# A minibinder on the RNase III domain of Nostoc ribonuclease 3 2

The binder covers a mostly helical, largely nonpolar face of the RNase III domain of ribonuclease 3 2 from Nostoc sp., with charged and polar side chains among the hydrophobic ones. Its 63 residues meet this surface mainly through two helices and their connecting loop. All structures and outcomes here are computed predictions, not laboratory measurements.

Target sequence: LESLVRKLGLPITAPIKWELLDLALTHPTVSESANYEQLEFVGDAVVRLAAAVMLWETYPDCPVGDFAAIRSVLVSDRILAQLAREYGLELHLLVAGSATSDKIGQESRLADAFEAVLGALYLSTS

Starting binder: MSEELRRRLEEVAREAYPENLPRVREEPETPEDFLRALFDGGRLFLERAREVIREYDAERAAQ

Computed backbone of the complex, before any changes:
Amino acid sequence: LESLVRKLGLPITAPIKWELLDLALTHPTVSESANYEQLEFVGDAVVRLAAAVMLWETYPDCPVGDFAAIRSVLVSDRILAQLAREYGLELHLLVAGSATSDKIGQESRLADAFEAVLGALYLSTS
Amino acid sequence: MSEELRRRLEEVAREAYPENLPRVREEPETPEDFLRALFDGGRLFLERAREVIREYDAERAAQ
């Protein structure tokens, strides 16, 4: 966990709820009862809200259709997975062996895990 | 949104985000600072995305 926090640029003394961060890195194939799915649900909302607010603040006279197009790219699995890879997230994600061979789902798994990490960080701010 | 416009926007996003990551531009101290910096780092993408949309629309109007 500490190496991931360092890759994010955060000091290891940051007020992080470490149990949530650990949960965010657990794919459902590893544990059905304790995995990243609820954190992913939180993180999806966090990412979409933050993107919408940033668009509102930056481009107040932009057509809503342009907002929708831009946000859909910002929060796409492709972009989220790319960001996850830049932080080395795939080295920390716990996935069962049978799931690790599914290359089609790899992008989605990384994107989902990254949203879960963002959800854990958001919940650490309270 | 057309597939061509989406492709152009995705290319811009892929190029813009590495330079805007908090570890490159800012050193966040708290999870809140990280989240704020991550989303602020998308500002360059927004500027570039607006230009791409304008160019795409102009190309369509010329046809």

Each round edits the current lead, initially the starting binder, and is compared with it. Edited residues always belong to the binder, and the partners they touch belong to the target.

## The two helices and their connecting loop

Round 1 is Leu9→Ser/Arg23→Val. Leu9, in the first helix, rests against target Ala69 and Val73, while loop residue Arg23 salt-bridges Glu86 and hydrogen-bonds to its backbone. Where these edits are made, predicted affinity slips, and the lead stands. No reliable bound arrangement emerges, so the loss of nonpolar contact and charge pairing is only a plausible cause.

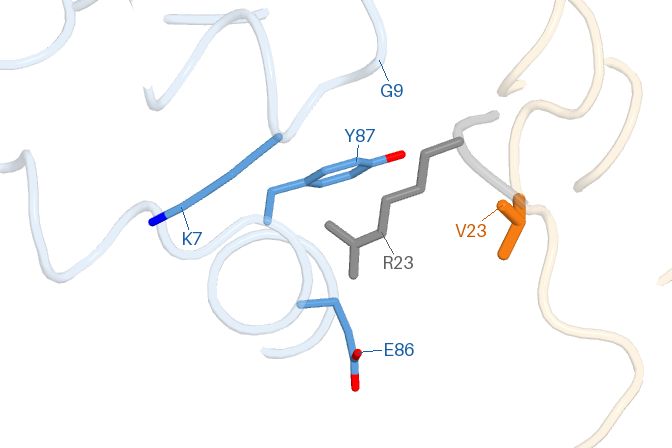
Arg23→Val, overlaid on the earlier pose near target Lys7, Gly9, Glu86 and Tyr87, with the old side chain gray, the new one orange and target residues blue. Throughout, dashed lines are the polar contacts of just the one model drawn; the text counts only contacts that most of the models share.

Round 2 is Glu29→Ile/Pro31→Met/Leu46→Met. Glu29 grazes a target loop around Pro11. In the second helix, Pro31 meets target Pro15, Ile16, Leu121 and Ser124, and Leu46 meets Met54, Leu55, Thr58 and Tyr59. Edited this way, the binder is expected to bind less strongly, so nothing is kept. Its placement is too uncertain for contacts to explain why.

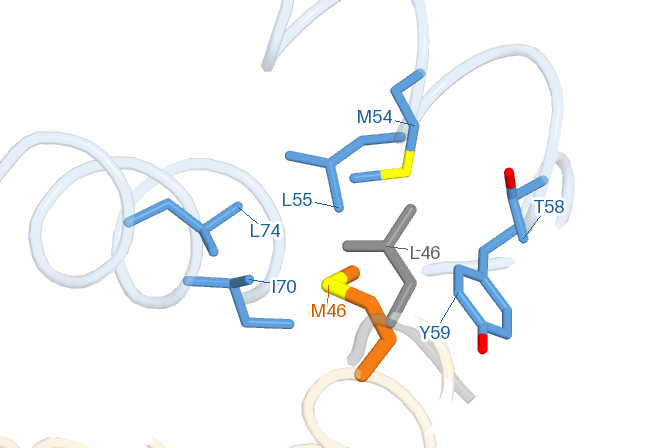
Leu46→Met beside target Met54, Leu55, Thr58 and Tyr59.

Round 3 is Gly42→Met/Phe45→Tyr, in the second helix. Gly42 hardly reaches target Met54, and Phe45 lies on Ile70, Val73 and Leu74. Predicted binding is better than that of the current lead, and both edits carry forward. Met42 reaches target Met54 and Leu74, while Tyr45 keeps the ring contacts and hydrogen-bonds to the Ile70 backbone. Filling the space beside glycine, steadying the helix or adding that bond could each help.

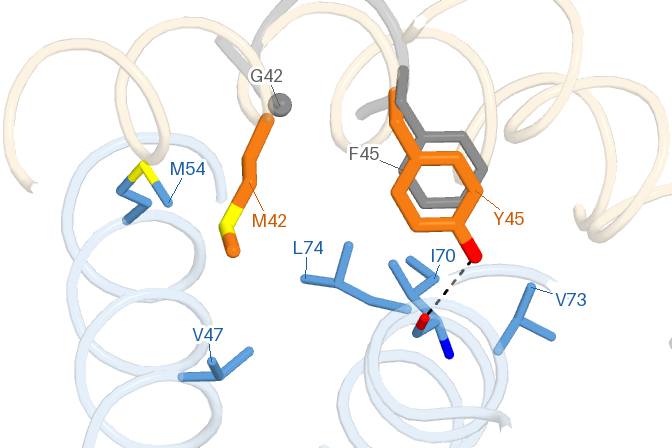
Gly42→Met/Phe45→Tyr among target Val47, Met54, Ile70, Val73 and Leu74.

Round 4 is Glu10→Arg/Glu29→Met/Pro31→Ile. Glu10 touches target Val73 and salt-bridges Arg78, Glu29 skims the target loop, and Pro31 sits against Pro15 and Leu121. The bottom line is much poorer predicted binding, and the edits are dropped. The variant has no dependable pose. Repulsion between the new arginine and target Arg78 is one possible reason.

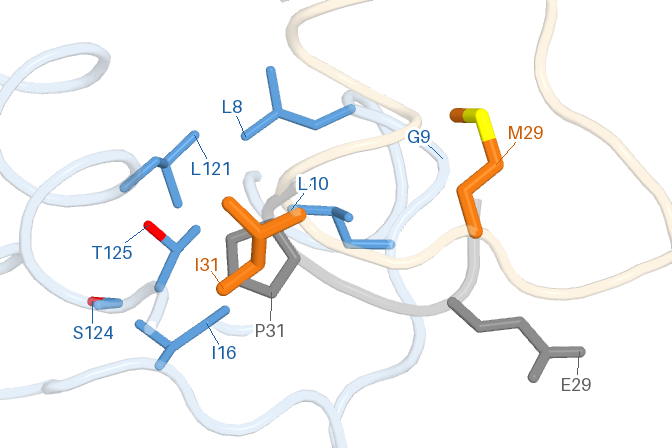
Glu29→Met/Pro31→Ile near target Leu10, Ile16, Leu121 and Ser124.

## Around target Ile79 and Ala50

Round 5 is Arg14→Leu/Glu32→Arg/Phe39→Arg. Arg14 touches target Gln82, with a backbone hydrogen bond; Glu32 touches Thr125; and Phe39 covers Val46, Val47 and Ala50. The variant's modelled affinity increases, making it the current lead. Leu14 spreads across target Arg78, Ile79 and Gln82, Arg32 stays on Thr125, and Arg39 lies along Ala50 and Met54. Covering nonpolar Ile79 may contribute, though no edit is isolated.

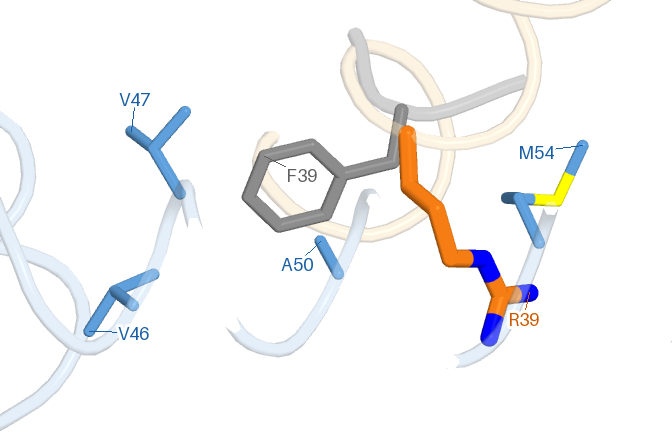
Phe39→Arg beside target Val46, Val47, Ala50 and Met54.

Round 6 is Leu14→Gln/Leu21→Ile. Leu14 covers target Arg78, Ile79 and Gln82, and Leu21 touches Leu83, Glu86 and Tyr87. Today's predicted call is reduced binding, so both leucines stay. Ile21 keeps the same partners, whereas Gln14 makes only a backbone hydrogen bond to Gln82. Lost packing at position 14 looks the likelier cause.

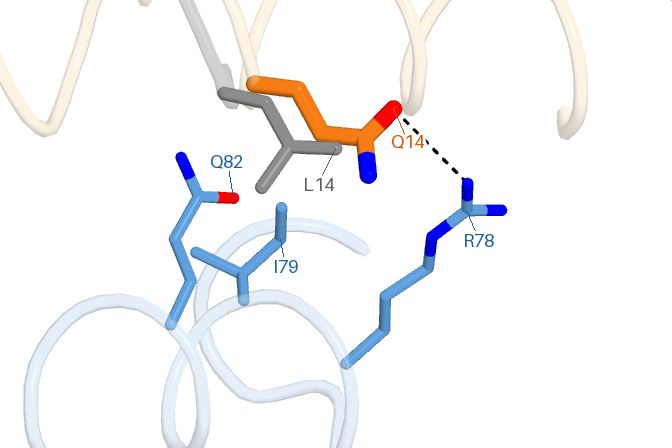
Leu14→Gln facing target Arg78, Ile79 and Gln82.

Round 7 is Leu14→Thr/Leu38→Gln, replacing the leucines that rest on target Ile79 and Leu118, respectively. With these edits, computed affinity falls, and the lead is unchanged. Thr14 engages only target Gln82, and Gln38 trades Leu118 for a hydrogen bond to Tyr87. Polar contacts probably compensate poorly for uncovering nonpolar surface.

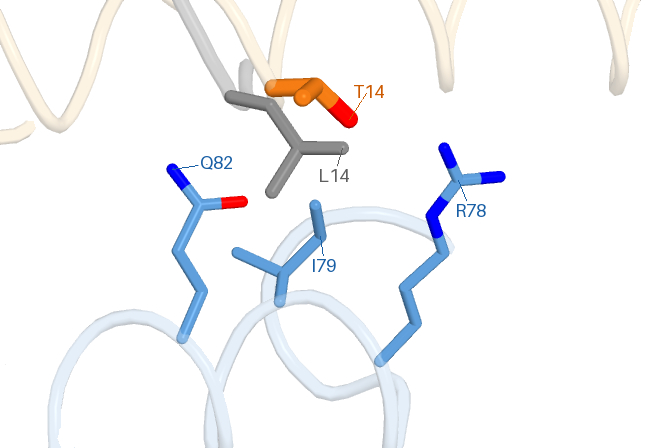
Leu14→Thr facing target Arg78, Ile79 and Gln82.

Round 8 is Glu27→His/Met42→Trp. Loop residue Glu27 brushes target Gly9, and Met42 now sits on Ala50, Ala51 and Leu74. So edited, the binder is predicted to bind about as strongly, and the lead is retained. His27 finds no lasting partner, while Trp42 keeps methionine's contacts and adds target Val47. The site seems to accept a larger hydrophobic group without clear benefit.

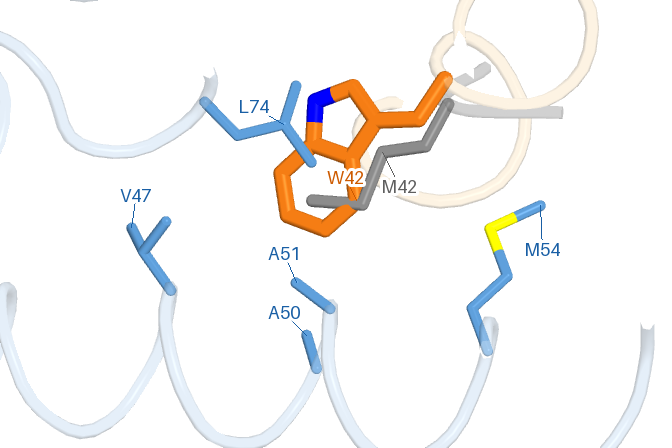
Met42→Trp among target Val47, Ala50, Ala51, Met54 and Leu74.

## Around target Met54 and Tyr87

Round 9 is Tyr17→Val/Leu46→Ala. Tyr17 touches target Leu74 and Leu83. Leu46 touches Met54 and Leu55, with a backbone hydrogen bond to Tyr59. Modelled binding is better than the current lead's, and both edits are adopted. Val17 meets target Gln82, Leu83 and Glu86, and Ala46 meets Met54 and Tyr59. Binder Arg32 and Arg43 gain hydrogen bonds to the target's Ser126 backbone and Thr58, respectively. Smaller side chains may let the helices settle more comfortably.

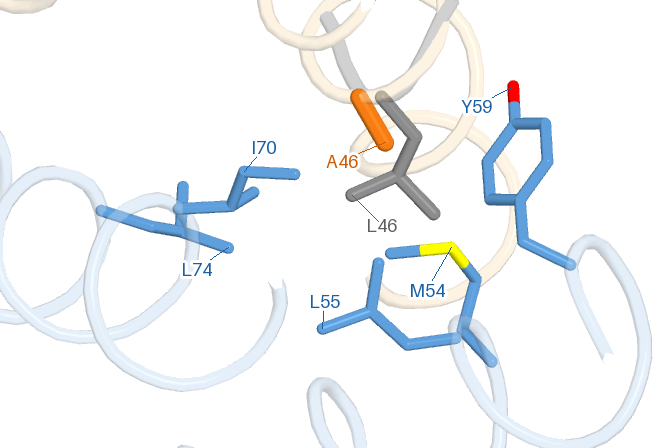
Leu46→Ala beside target Met54, Leu55, Tyr59, Ile70 and Leu74.

Round 10 is Met1→Ile/Leu14→Val/Phe34→Tyr. Met1 touches target Ala69, Leu14 covers Ile79 and Gln82, and Phe34 nestles among Leu8, Leu10, Tyr87 and Leu121. The bottom line is far poorer computed binding, so the lead stays. Ile1 keeps its partner, Val14 loses Ile79, and Tyr34 adds a hydrogen bond to Tyr87 in the same pocket. The shorter reach of valine, or the cost of burying a hydroxyl among leucines, could be responsible.

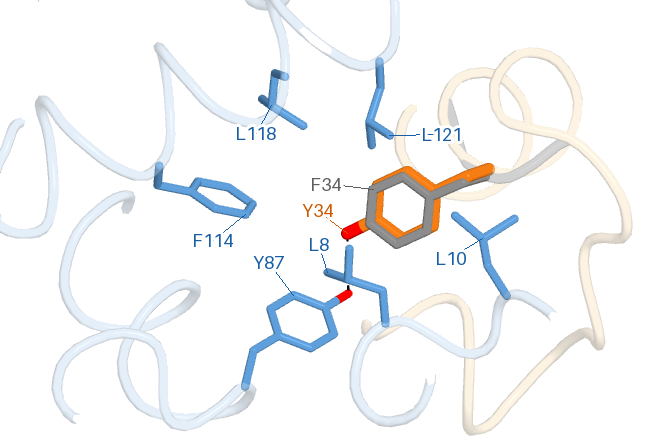
Phe34→Tyr among target Leu8, Leu10, Tyr87, Phe114, Leu118 and Leu121.

Round 11 is Val17→Leu/Pro31→Ile/Arg43→Ser. Val17 contacts target Gln82, Leu83 and Glu86; Pro31 contacts Pro15, Leu121 and Ser124; and Arg43 lies on Met54 and hydrogen-bonds to Thr58. The variant's predicted affinity decreases, and it is set aside. Leu17 shifts to target Leu74 and Leu83, Ile31 exchanges Ser124 for Ile16 and Thr125, and Ser43 loses Thr58. That lost bond may matter, as may removing a proline suited to the start of a helix.

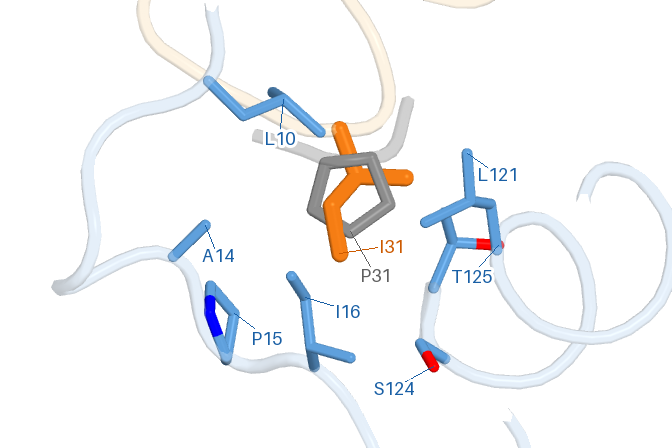
Pro31→Ile near target Pro15, Ile16, Leu121, Ser124 and Thr125.

Round 12 is Tyr45→Phe/Ala46→Leu. Tyr45 lies on target Ile70, Val73 and Leu74 and bonds to the Ile70 backbone, while Ala46 touches Met54 and Tyr59. The predicted call on this pair is reduced binding, and neither edit is kept. Phe45 preserves the packing without the bond, and Leu46 regains its earlier contacts. Either the missing hydroxyl or the restored bulk could account for the decline.

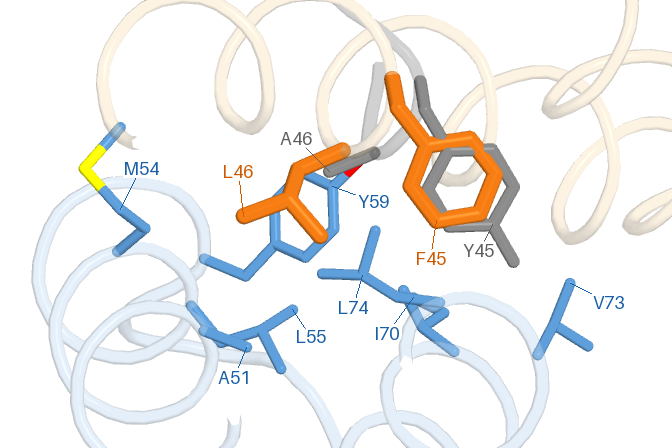
Tyr45→Phe/Ala46→Leu beside target Met54, Leu55, Tyr59, Ile70, Val73 and Leu74.

## The rim and the patch around target Tyr59 and Ile70

Round 13 is Pro22→Ala/Arg50→Leu. Loop residue Pro22 has no persistent partner, and Arg50 leans on target Tyr59 and salt-bridges Asp61. Where these edits are made, predicted affinity climbs, giving a new lead. Ala22 also lacks a steady contact, but Leu50 settles among target Tyr59, Cys62 and Ile70, and binder Arg54 gains a salt bridge to Asp66. Nonpolar packing and the new charge pair may outweigh the old one.

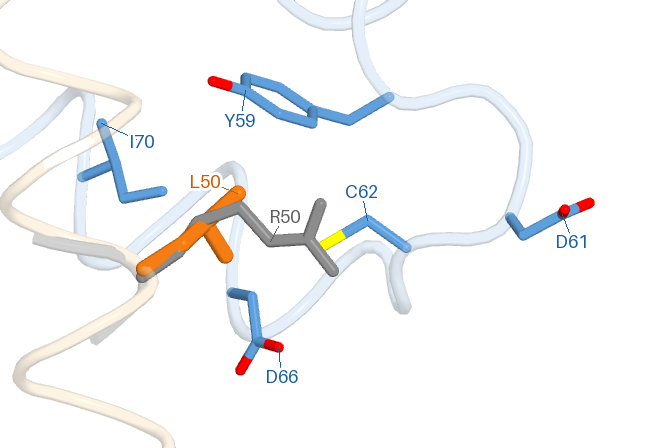
Arg50→Leu among target Tyr59, Asp61, Cys62, Asp66 and Ile70.

Round 14 is Ala16→Glu/Arg25→Gln, in the first helix and the loop, where neither residue consistently touches the target. With this pair, the binder is expected to bind more strongly, and both edits carry forward. The new residues make no steady contact either, so direct contacts do not explain the gain. Elsewhere, binder Arg6 bonds to target Ser72, Leu21 moves onto Leu74, Ala22 reaches Glu86, and Tyr45 loses its bond to the Ile70 backbone.

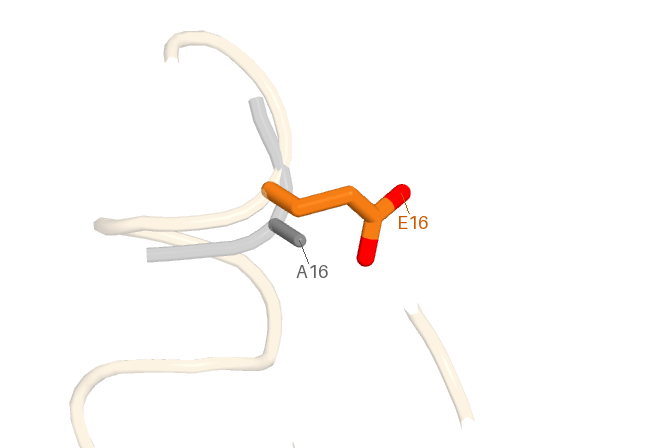
Ala16→Glu, with no target residue near enough to be drawn.

Round 15 is Glu10→Asp/Arg43→Pro. Glu10 touches target Val73 and pairs with Arg78, and Arg43 lies across Met54 and Thr58. Predicted binding is far worse than that of the current lead, which stays. Asp10 loses the salt bridge and only grazes Val73, while Pro43 retains just Met54. Aspartate is probably too short, and a proline in mid-helix may distort the backbone.

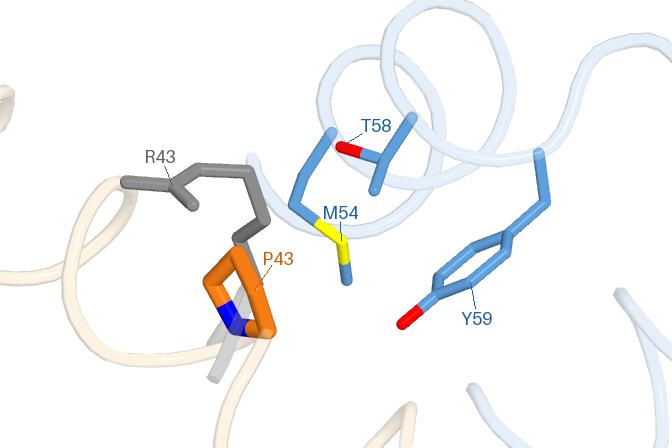
Arg43→Pro beside target Met54, Thr58 and Tyr59.

Round 16 is Arg6→Leu/Glu47→Leu. Arg6 hydrogen-bonds to target Ser72 and touches Val73, and Glu47 makes a backbone hydrogen bond to Tyr59. The bottom line is essentially unaffected predicted binding, and the edits are not adopted. Leu6 only brushes Val73, while Leu47 keeps the backbone bond. The Ser72 bond seems dispensable, unless new contacts from binder Arg43 and Ala46 to target Tyr59 offset its loss.

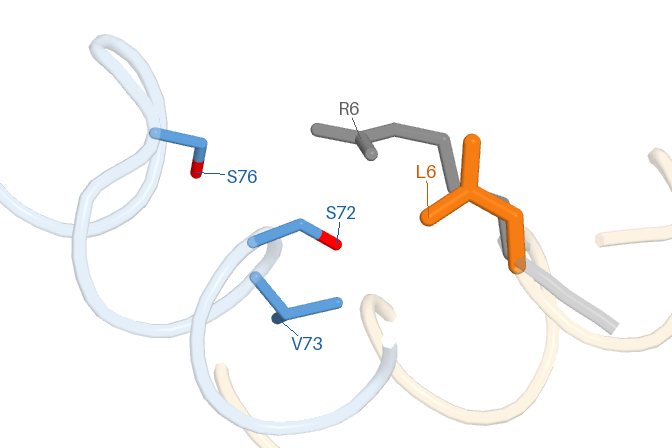
Arg6→Leu near target Ser72, Val73 and Ser76.

Round 17 is Tyr45→Phe/Ala46→Val. Tyr45 now rests on target Ile70 and Leu74, and Ala46 on Met54. The variant's computed affinity decreases sharply, and the lead holds. Phe45 keeps its partners and Val46 adds target Leu55, Tyr59 and Ile70, but binder Val17 and Ala22 lose Glu86, and Leu21 loses Leu74. Since the lead already lacks the Tyr45 hydrogen bond, a plausible reading is that branched bulk at position 46 unseats contacts elsewhere.

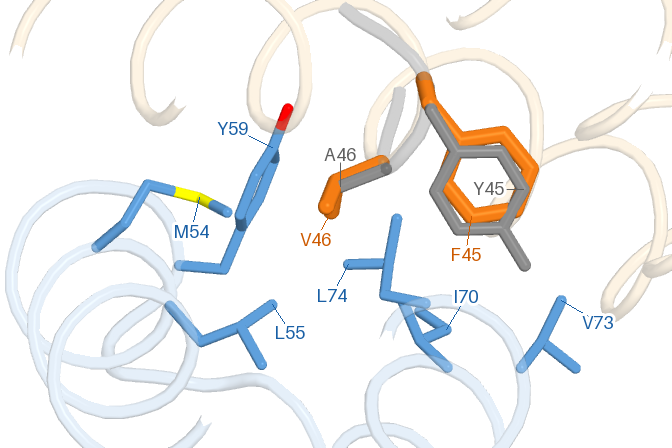
Tyr45→Phe/Ala46→Val beside target Met54, Leu55, Tyr59, Ile70 and Leu74.

## The whole interface

The best design is the lead from round 14, which combines the edits of rounds 3, 5, 9, 13 and 14. It is predicted to bind far better than the starting binder, and its interface is modelled with confidence.

Final binder: MSEELRRRLEEVALEEVPENLARVQEEPETPRDFLRALRDGMRLYAERALEVIREYDAERAAQ

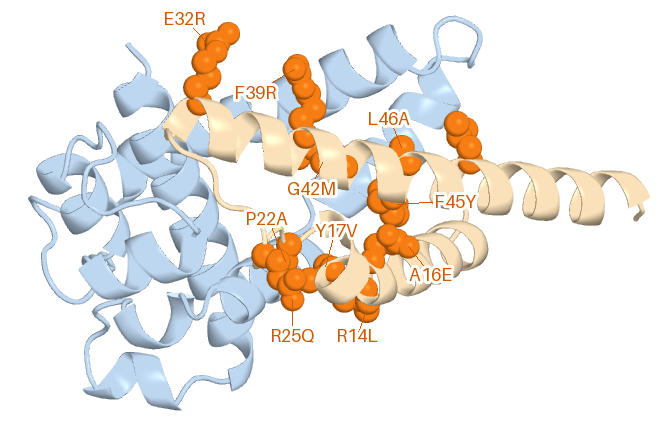
The final complex, with the target pale blue, the binder pale orange and side chains that differ from the start as orange spheres.

The predictions favor broad nonpolar coverage with side chains sized to fit, although every preference is inferred from edits made in combination. On the binder's first helix, they favor leucine at 14 over target Ile79, a compact valine at 17 by Leu83, leucine at 9 on Ala69 and Val73, and glutamate at 10, which has the charge and length to pair with Arg78.

On the second helix, they favor proline at 31, phenylalanine at 34 in the leucine-rich pocket, and leucine at 38 on target Leu118. Farther along, they favor a sizeable hydrophobic residue at 42, arginine at 43 reaching target Thr58, tyrosine at 45 beside a small alanine at 46, and leucine at 50 between target Tyr59 and Ile70.

The changes to avoid, on these predictions, are shorter or polar replacements for the binder's interface leucines, a shortened or reversed charge at 10, loss of proline at 31, tyrosine at 34, serine or proline at 43, and extra bulk at 46 alongside phenylalanine at 45. An added contact or hydrogen bond does not by itself bring better predicted binding, so each edit is best judged by how the whole interface responds.